User: This helical minibinder covers a largely hydrophobic, mostly helical surface with charged edges on a STAS domain-containing protein from Enterobacterales.

Target: MSASLRFEKKGDTLFFQGSLDRETLLPAWQQRKTLLADINSIDISALDHIDSTGLALFVHYKAQVEAENRPLKIIGVSERFQTLITLYDLDNIMNIA

Starting binder: SREEFILKRLRKVLKRYKRLVKSSNGKDKEQYRELKDSLEDLIEVLEEMYEEELEEEEEEEEQ

Folding the sequences together gives this model.
């Protein structure tokens, strides 16, 4: 397997690097409670690859943090990722600035 | 719930792409099929995530 996912919290931002897909998402899913604690943003500018499975992870992250009455921004969104969000009618849910 | 709202919305979008596949030709049909297939994967993963959370909540309430 040549692709991997890396993620790290720095301050109030959760950073993702590498590839996010069905083969790599599991650790980010399993650790979601710890990863999402006390952050206000997720930076995905260093992701080389993301597919619809990866989009599912972030849709769920948004829903979880919003259930706690906290805002969460996703920054560093690529043109391709934004296009998928728009094509699937998720603009209001993802609230990308 | 919010997850149920999102899934219902995505299933409506999926029906739209299924119709576009059926009514399209050539490159357009191929593009719509790819969007349809990717959206099916998205919905499947969200359903699995939501089901896992419901099971976790039920276990916590029983304890």
């Amino acid at each position: 397997m040549s692709a991997s996912l890396r993620f790290e919290k720095k301050g109030d931002t959760l950073f993702f690097q590498g590839s996010l897909d069905r083969e790599t998402l599991l650790p980010a899913w399993q650790q979601r409670k710890t990863l999402l604690a006390d952050i206000n943003s997720i930076d995905i500018s260093a992701l080389d690859h993301i597919d619809s499975t990866g989009l599912a992870l972030f849709v769920h992250y948004k829903a979880q943090v919003e259930a706690e009455n906290r805002p969460l921004k996703i920054i560093g969104v690529s043109e391709r990722f934004q296009t998928l969000i728009t094509l699937y009618d998720l603009d209001n849910i993802m609230n990308i600035a | 719930s919010r997850e149920e709202f999102i899934l219902k919305r995505l299933r409506k979008v999926l029906k739209r792409y299924k119709r576009l596949v059926k009514s399209s030709n050539g490159k357009d049909k191929e593009q719509y099929r790819e969007l349809k297939d990717s959206l099916e994967d998205l919905i499947e993963v969200l359903e699995e995530m939501y089901e896992e959370e419901l099971e976790e909540e039920e276990e916590e309430e029983e304890q």

How do they meet?

Advisor: The binder's first helix lies over target V59, Y88 and I93. Its second runs from target Y88 past A56 to W29 and R32. Every structure and binding verdict here comes from computation rather than experiment. Each step makes substitutions in the template, the best binder so far.

User: Binder L10 touches target L90, V45 meets target T53 and A56, and E48 pairs with target R22. Would L10F/V45F/E48D strengthen binding?

Advisor: No, predicted binding weakens. F10 adds target Y88 and F45 reaches target R22 and L25, but leaves A56, while D48 loses the salt bridge. The rings may disturb neighboring packing.

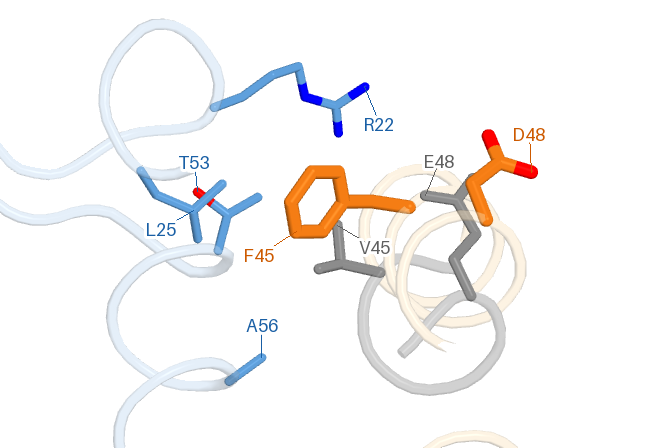
V45F/E48D is shown with target R22, L25, T53 and A56, with old side chains gray, new ones orange and target residues blue. These views use one predicted model apiece and draw its polar contacts as dashes; the text counts only contacts that most of the models share.

User: Binder R2 rests on target A63 and pairs with target E66, as E48 does with target R22. Is R2N/E48D an upgrade?

Advisor: No, it's a predicted sideways move, so the template stays. N2 only grazes the target, while D48 keeps its salt bridge this time. The pairing with target E66 seems dispensable.

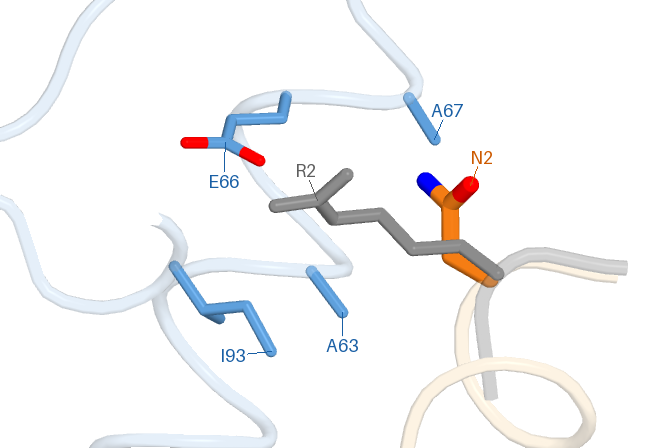
R2N is shown with target A63, E66, A67 and I93.

User: Binder R9, S38 and E52 hydrogen-bond to target D89, S52 and W29 respectively, and E56 pairs with target R32. Is binding lost with R9Y/S38V/E52F/E56Q?

Advisor: Yes, modelled binding declines. Y9 keeps the bond to the target backbone and V38 meets target Y88, but F52 and Q56 disengage. Losing those polar contacts may contribute.

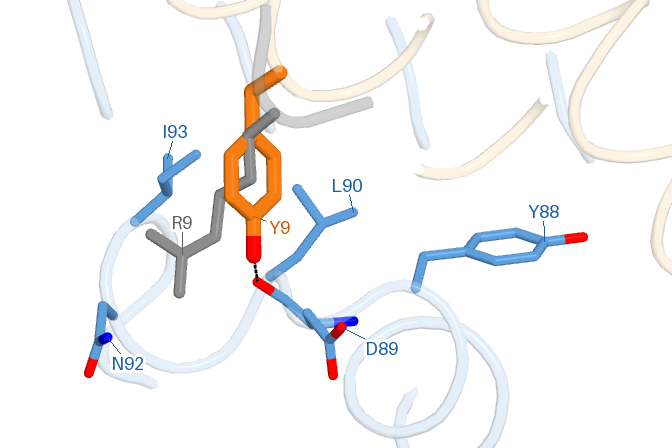
R9Y is shown with target Y88, D89, L90 and I93.

User: On the second helix, L42, V45 and L46 surround target A56, and E44 pairs with target R22. Identify the impact of L42K/E44D/V45M/L46K.

Advisor: Predicted binding strength drops sharply, and no reliable bound arrangement emerges. Burying lysine charges against a hydrophobic surface is the likeliest cost.

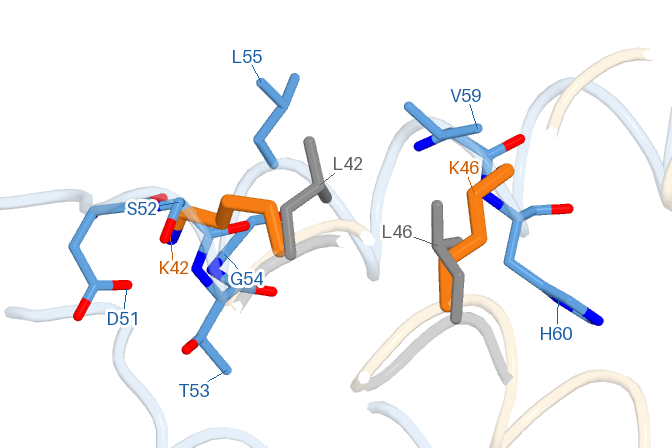
L42K/L46K is laid onto the earlier design's pose beside target S52, T53, L55, V59 and H60.

User: Binder Y17 and L39 flank target Y88, while E44 and E56 pair with target R22 and R32. How does binding shift, if at all, with Y17F/L39E/E44F/E56D?

Advisor: It shifts far downward in the prediction, leaving the binder's placement uncertain. F17 lacks the hydroxyl that bonds to target L87's backbone, and E39 puts charge into a hydrophobic contact. Either could hurt.

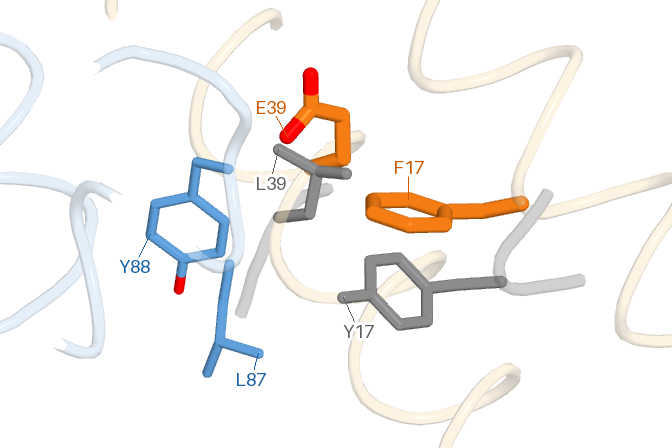
Y17F/L39E is shown with target L87 and Y88.

User: Binder M49 nestles among target W29, A56, L57 and H60, and E52 bonds to target W29. Is it correct that M49Q/E52W outperforms the template?

Advisor: No, it's predicted to underperform. Q49 bonds to target H60 but leaves L57, and W52 touches target L25 and W29 without the hydrogen bond. The pocket may prefer methionine's nonpolar chain to an amide.

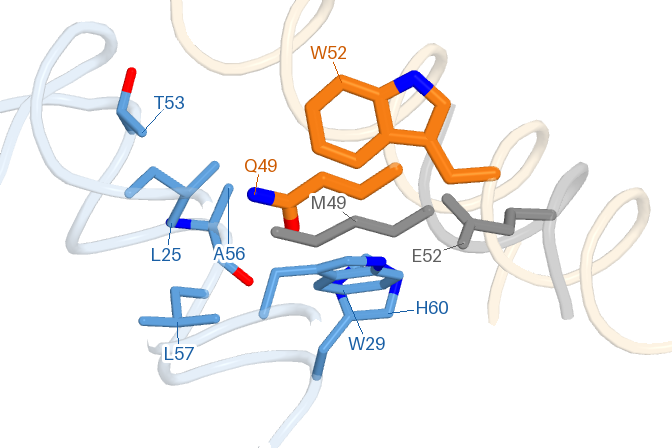
M49Q/E52W is shown with target L25, W29, L57 and H60.

User: Binder I6 touches target V59 and I93, L42 sits against target L55 and Y88, and E53 and E60 pair with target R32 and K33. Would I6Y/L42W/E53W/E60W strengthen binding?

Advisor: No, it's expected to weaken greatly, with no dependable pose. The large rings probably crowd the interface, and tryptophans cannot replace the salt bridges.

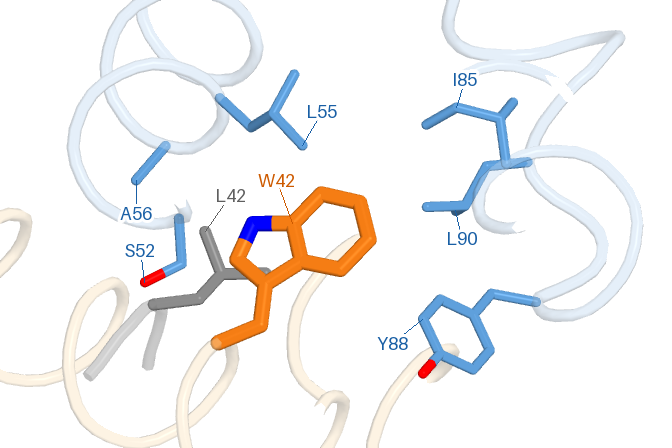
L42W is shown with target S52, L55, A56 and Y88.

User: Binder K8 has no steady contact, R9 meets target D89 and I93, and V45 touches target T53 and A56. Is K8A/R9F/V45M an upgrade?

Advisor: Yes, it's a predicted upgrade and becomes the template. F9 trades a hydrogen bond for packing across target D89, L90 and I93. M45 reaches target R22 and L25 while keeping A56, and A8 stays clear. Broader hydrophobic coverage may explain the gain, though no substitution is tested alone.

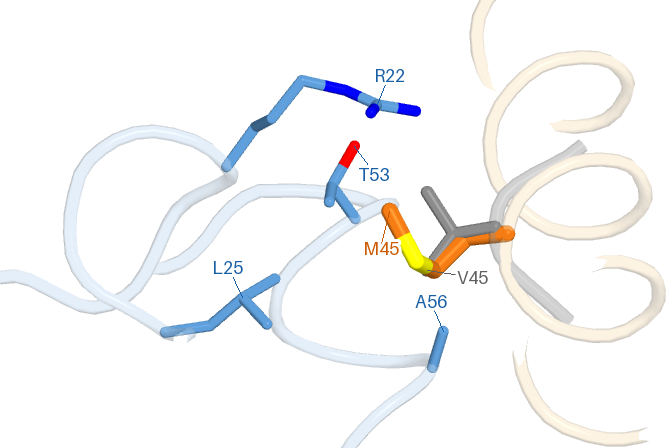
V45M is shown with target R22, L25, T53 and A56.

User: Binder R2 pairs with target E66, and S38 now bonds to target S52 and Y88. Is binding lost with R2M/S38G?

Advisor: No, predicted binding is preserved, and the template stays. M2 touches target A63, and G38 keeps the backbone bond to target S52. The lost side-chain bonds apparently matter little.

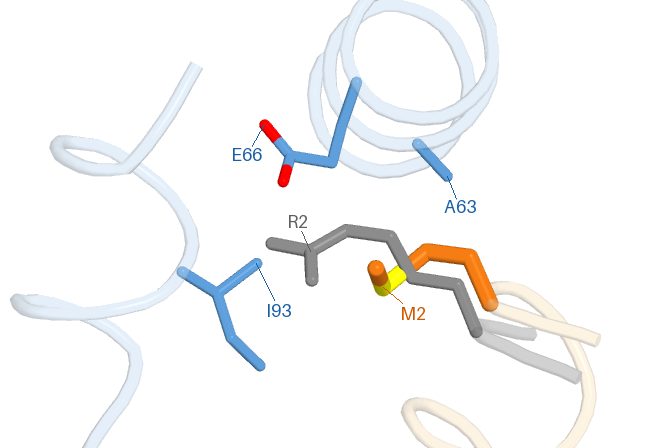
R2M is shown with target A63, E66 and I93.

User: Binder E3 grazes target H60 and A63, and Y50 has no steady contact. Identify the impact of E3N/Y50H.

Advisor: Computed binding strength increases, making this the template. N3 still only brushes the target and H50 has no steady partner, so the contacts don't explain the gain.

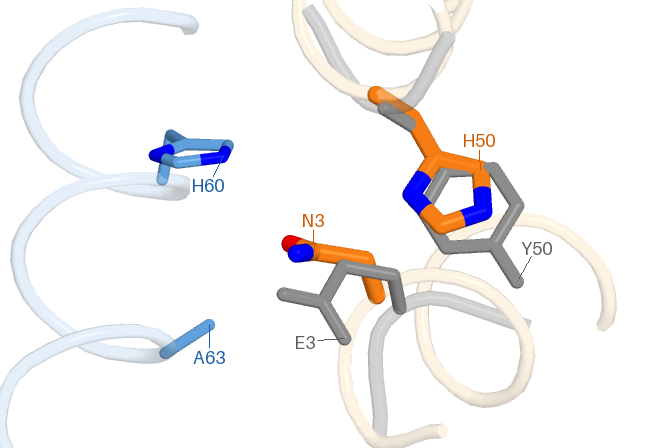
E3N/Y50H is shown with target H60 and A63.

User: Binder F9 covers target D89, L90 and I93, D41 skims target S52, E48 pairs with target R22, and E53 bonds to target H60. How does binding shift with F9M/D41I/E48G/E53Q?

Advisor: It shifts upward in the prediction, and all these substitutions carry forward. I41 rests on target S52 and Q53 bonds to target R32, while M9 keeps only target D89 and G48 disengages. Replacing an acid at the interface edge with a nonpolar side chain may outweigh those losses.

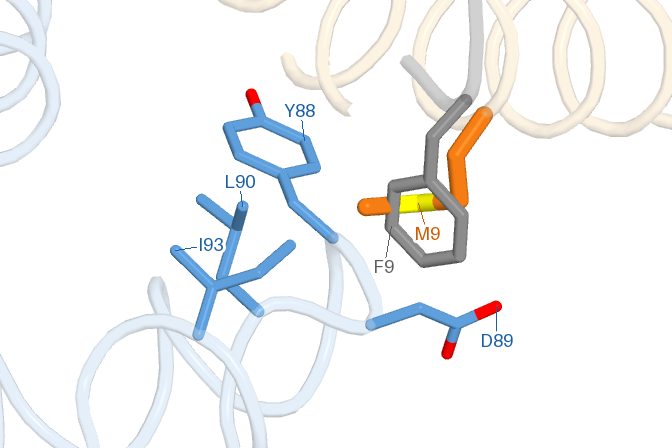
F9M is shown with target Y88, D89, L90 and I93.

User: Binder R2 now only brushes target A63 and E66, Q53 bonds to target R32, and E61 has no steady partner. Is it correct that R2M/Q53E/E61A outperforms the template?

Advisor: No, predicted performance is on par, so the template stays. M2 settles against target A63 and E66, and E53 pairs with target R32 and meets target W29 and H60. Extra contacts need not improve a design.

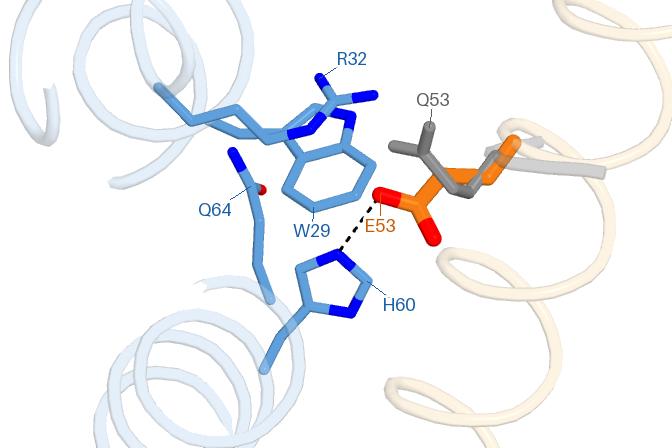
Q53E is shown with target W29, R32, H60 and Q64.

User: Binder V13 touches target Y88 and D89, L42 meets target L55, A56 and Y88, and E56 pairs with target R32. Would V13W/L42I/E56W strengthen binding?

Advisor: No, modelled binding weakens greatly. W13 leaves target Y88, I42 leaves target A56, and W56 loses the salt bridge. Binder R16 also parts from target D89. Added bulk and altered branching may spoil the fit.

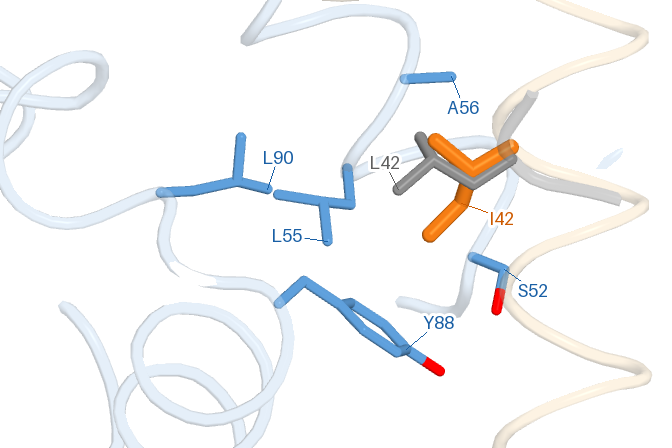
L42I is shown with target S52, L55, A56 and Y88.

User: Binder R19 has no steady contact, S38 bonds to target S52, and H50 now grazes target H60. Is R19K/S38T/H50R an upgrade?

Advisor: No, this step is a predicted downgrade. T38 touches target Y88 but loses the bonds to target S52, while K19 and R50 stay unengaged. Valine also loses that backbone bond and glycine keeps it, suggesting that branching fits poorly here.

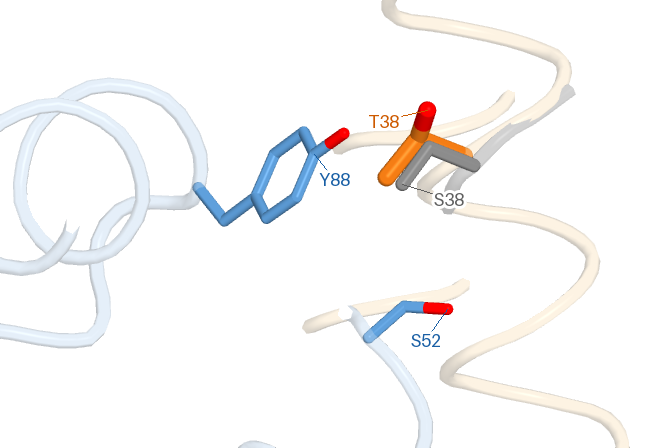
S38T is shown with target S52 and Y88.

User: Binder L42 meets target L55 and Y88, M49 fills the pocket beside target W29, and H50 skims target H60. Is binding lost with L42V/M49I/H50F?

Advisor: Yes, predicted binding declines steeply. V42 loses target L55 and Y88, I49 loses target L25, A56 and L57, and F50 finds no partner. Shorter side chains that branch near the backbone probably cannot reach deeply enough.

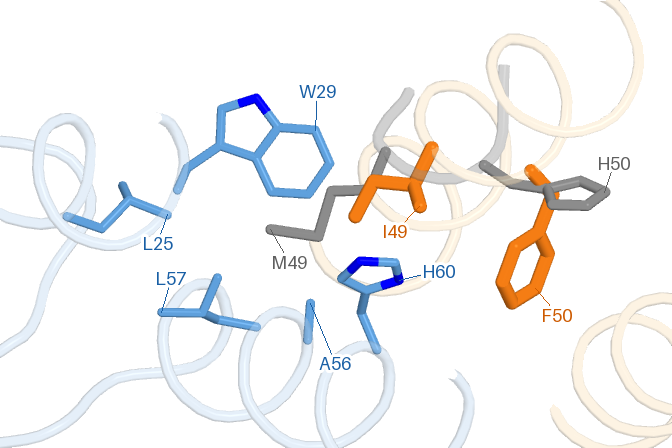
M49I/H50F is shown with target L25, W29, A56, L57 and H60.

User: Binder L10 touches target L90, E52 bonds to target W29, and E56 pairs with target R32. Identify the impact of L10V/E52H/E56D.

Advisor: Computed binding strength decreases sharply. Each new residue keeps the same partner, so the contacts leave this drop unexplained.

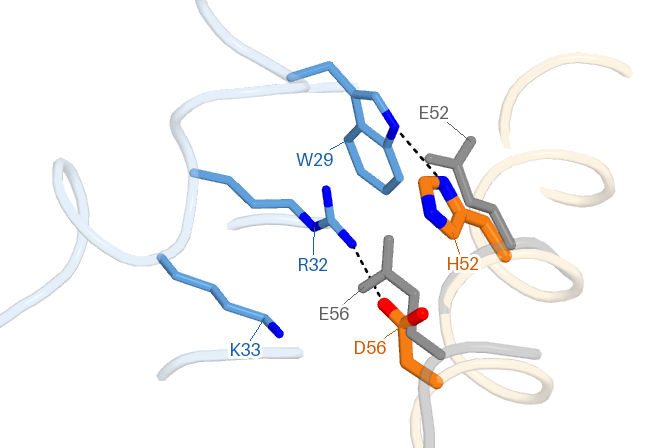
E52H/E56D is shown with target W29, R32 and K33.

User: On the first helix, R2 grazes target A63, M9 and R16 meet target D89, and Y17 bonds to target L87's backbone. How does binding shift with R2V/M9R/R16H/Y17I?

Advisor: It shifts downward in the prediction. V2 rests on target A63 and R9 bonds to target D89's backbone, but H16 loses a salt bridge and I17 keeps only target Y88. Those polar losses may outweigh the gains.

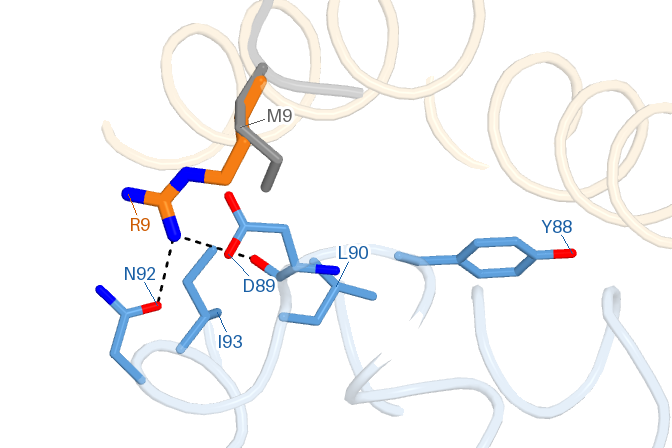
M9R is shown with target Y88, D89, L90 and I93.

User: Which design is best overall?

Advisor: The template carrying E3N/K8A/R9M/D41I/V45M/E48G/Y50H/E53Q. It has a confidently modelled interface and is predicted to bind far better than the start.

Its sequence: SRNEFILAMLRKVLKRYKRLVKSSNGKDKEQYRELKDSLEILIEMLEGMHEEQLEEEEEEEEQ

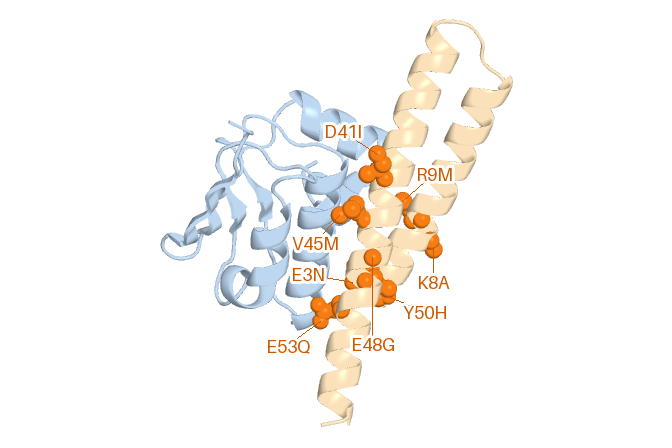
The final complex is shown with the target pale blue, the binder pale orange and side chains that differ from the start as orange spheres.

User: What does this target want from a binder?

Advisor: The predictions favor a nonpolar stripe of binder L42, M45, L46 and M49 around target A56, with I41 alongside. Binder I6, L10, V13, L35 and L39 extend that packing over target V59, Y88, L90 and I93. At the edges, they favor binder Y17 bonding to target L87, R16 pairing with target D89, a small unbranched residue at binder position 38, and glutamates at binder positions 52, 56 and 60 facing target W29, R32 and K33.

Because the substitutions come in groups, individual preferences remain inferences. Binder positions 2, 48 and 53 appear tolerant. The predictions argue against putting charges or oversized rings into the hydrophobic center, giving up the glutamates at binder positions 52 and 56, or replacing binder L42 and M49 with side chains that branch near the backbone.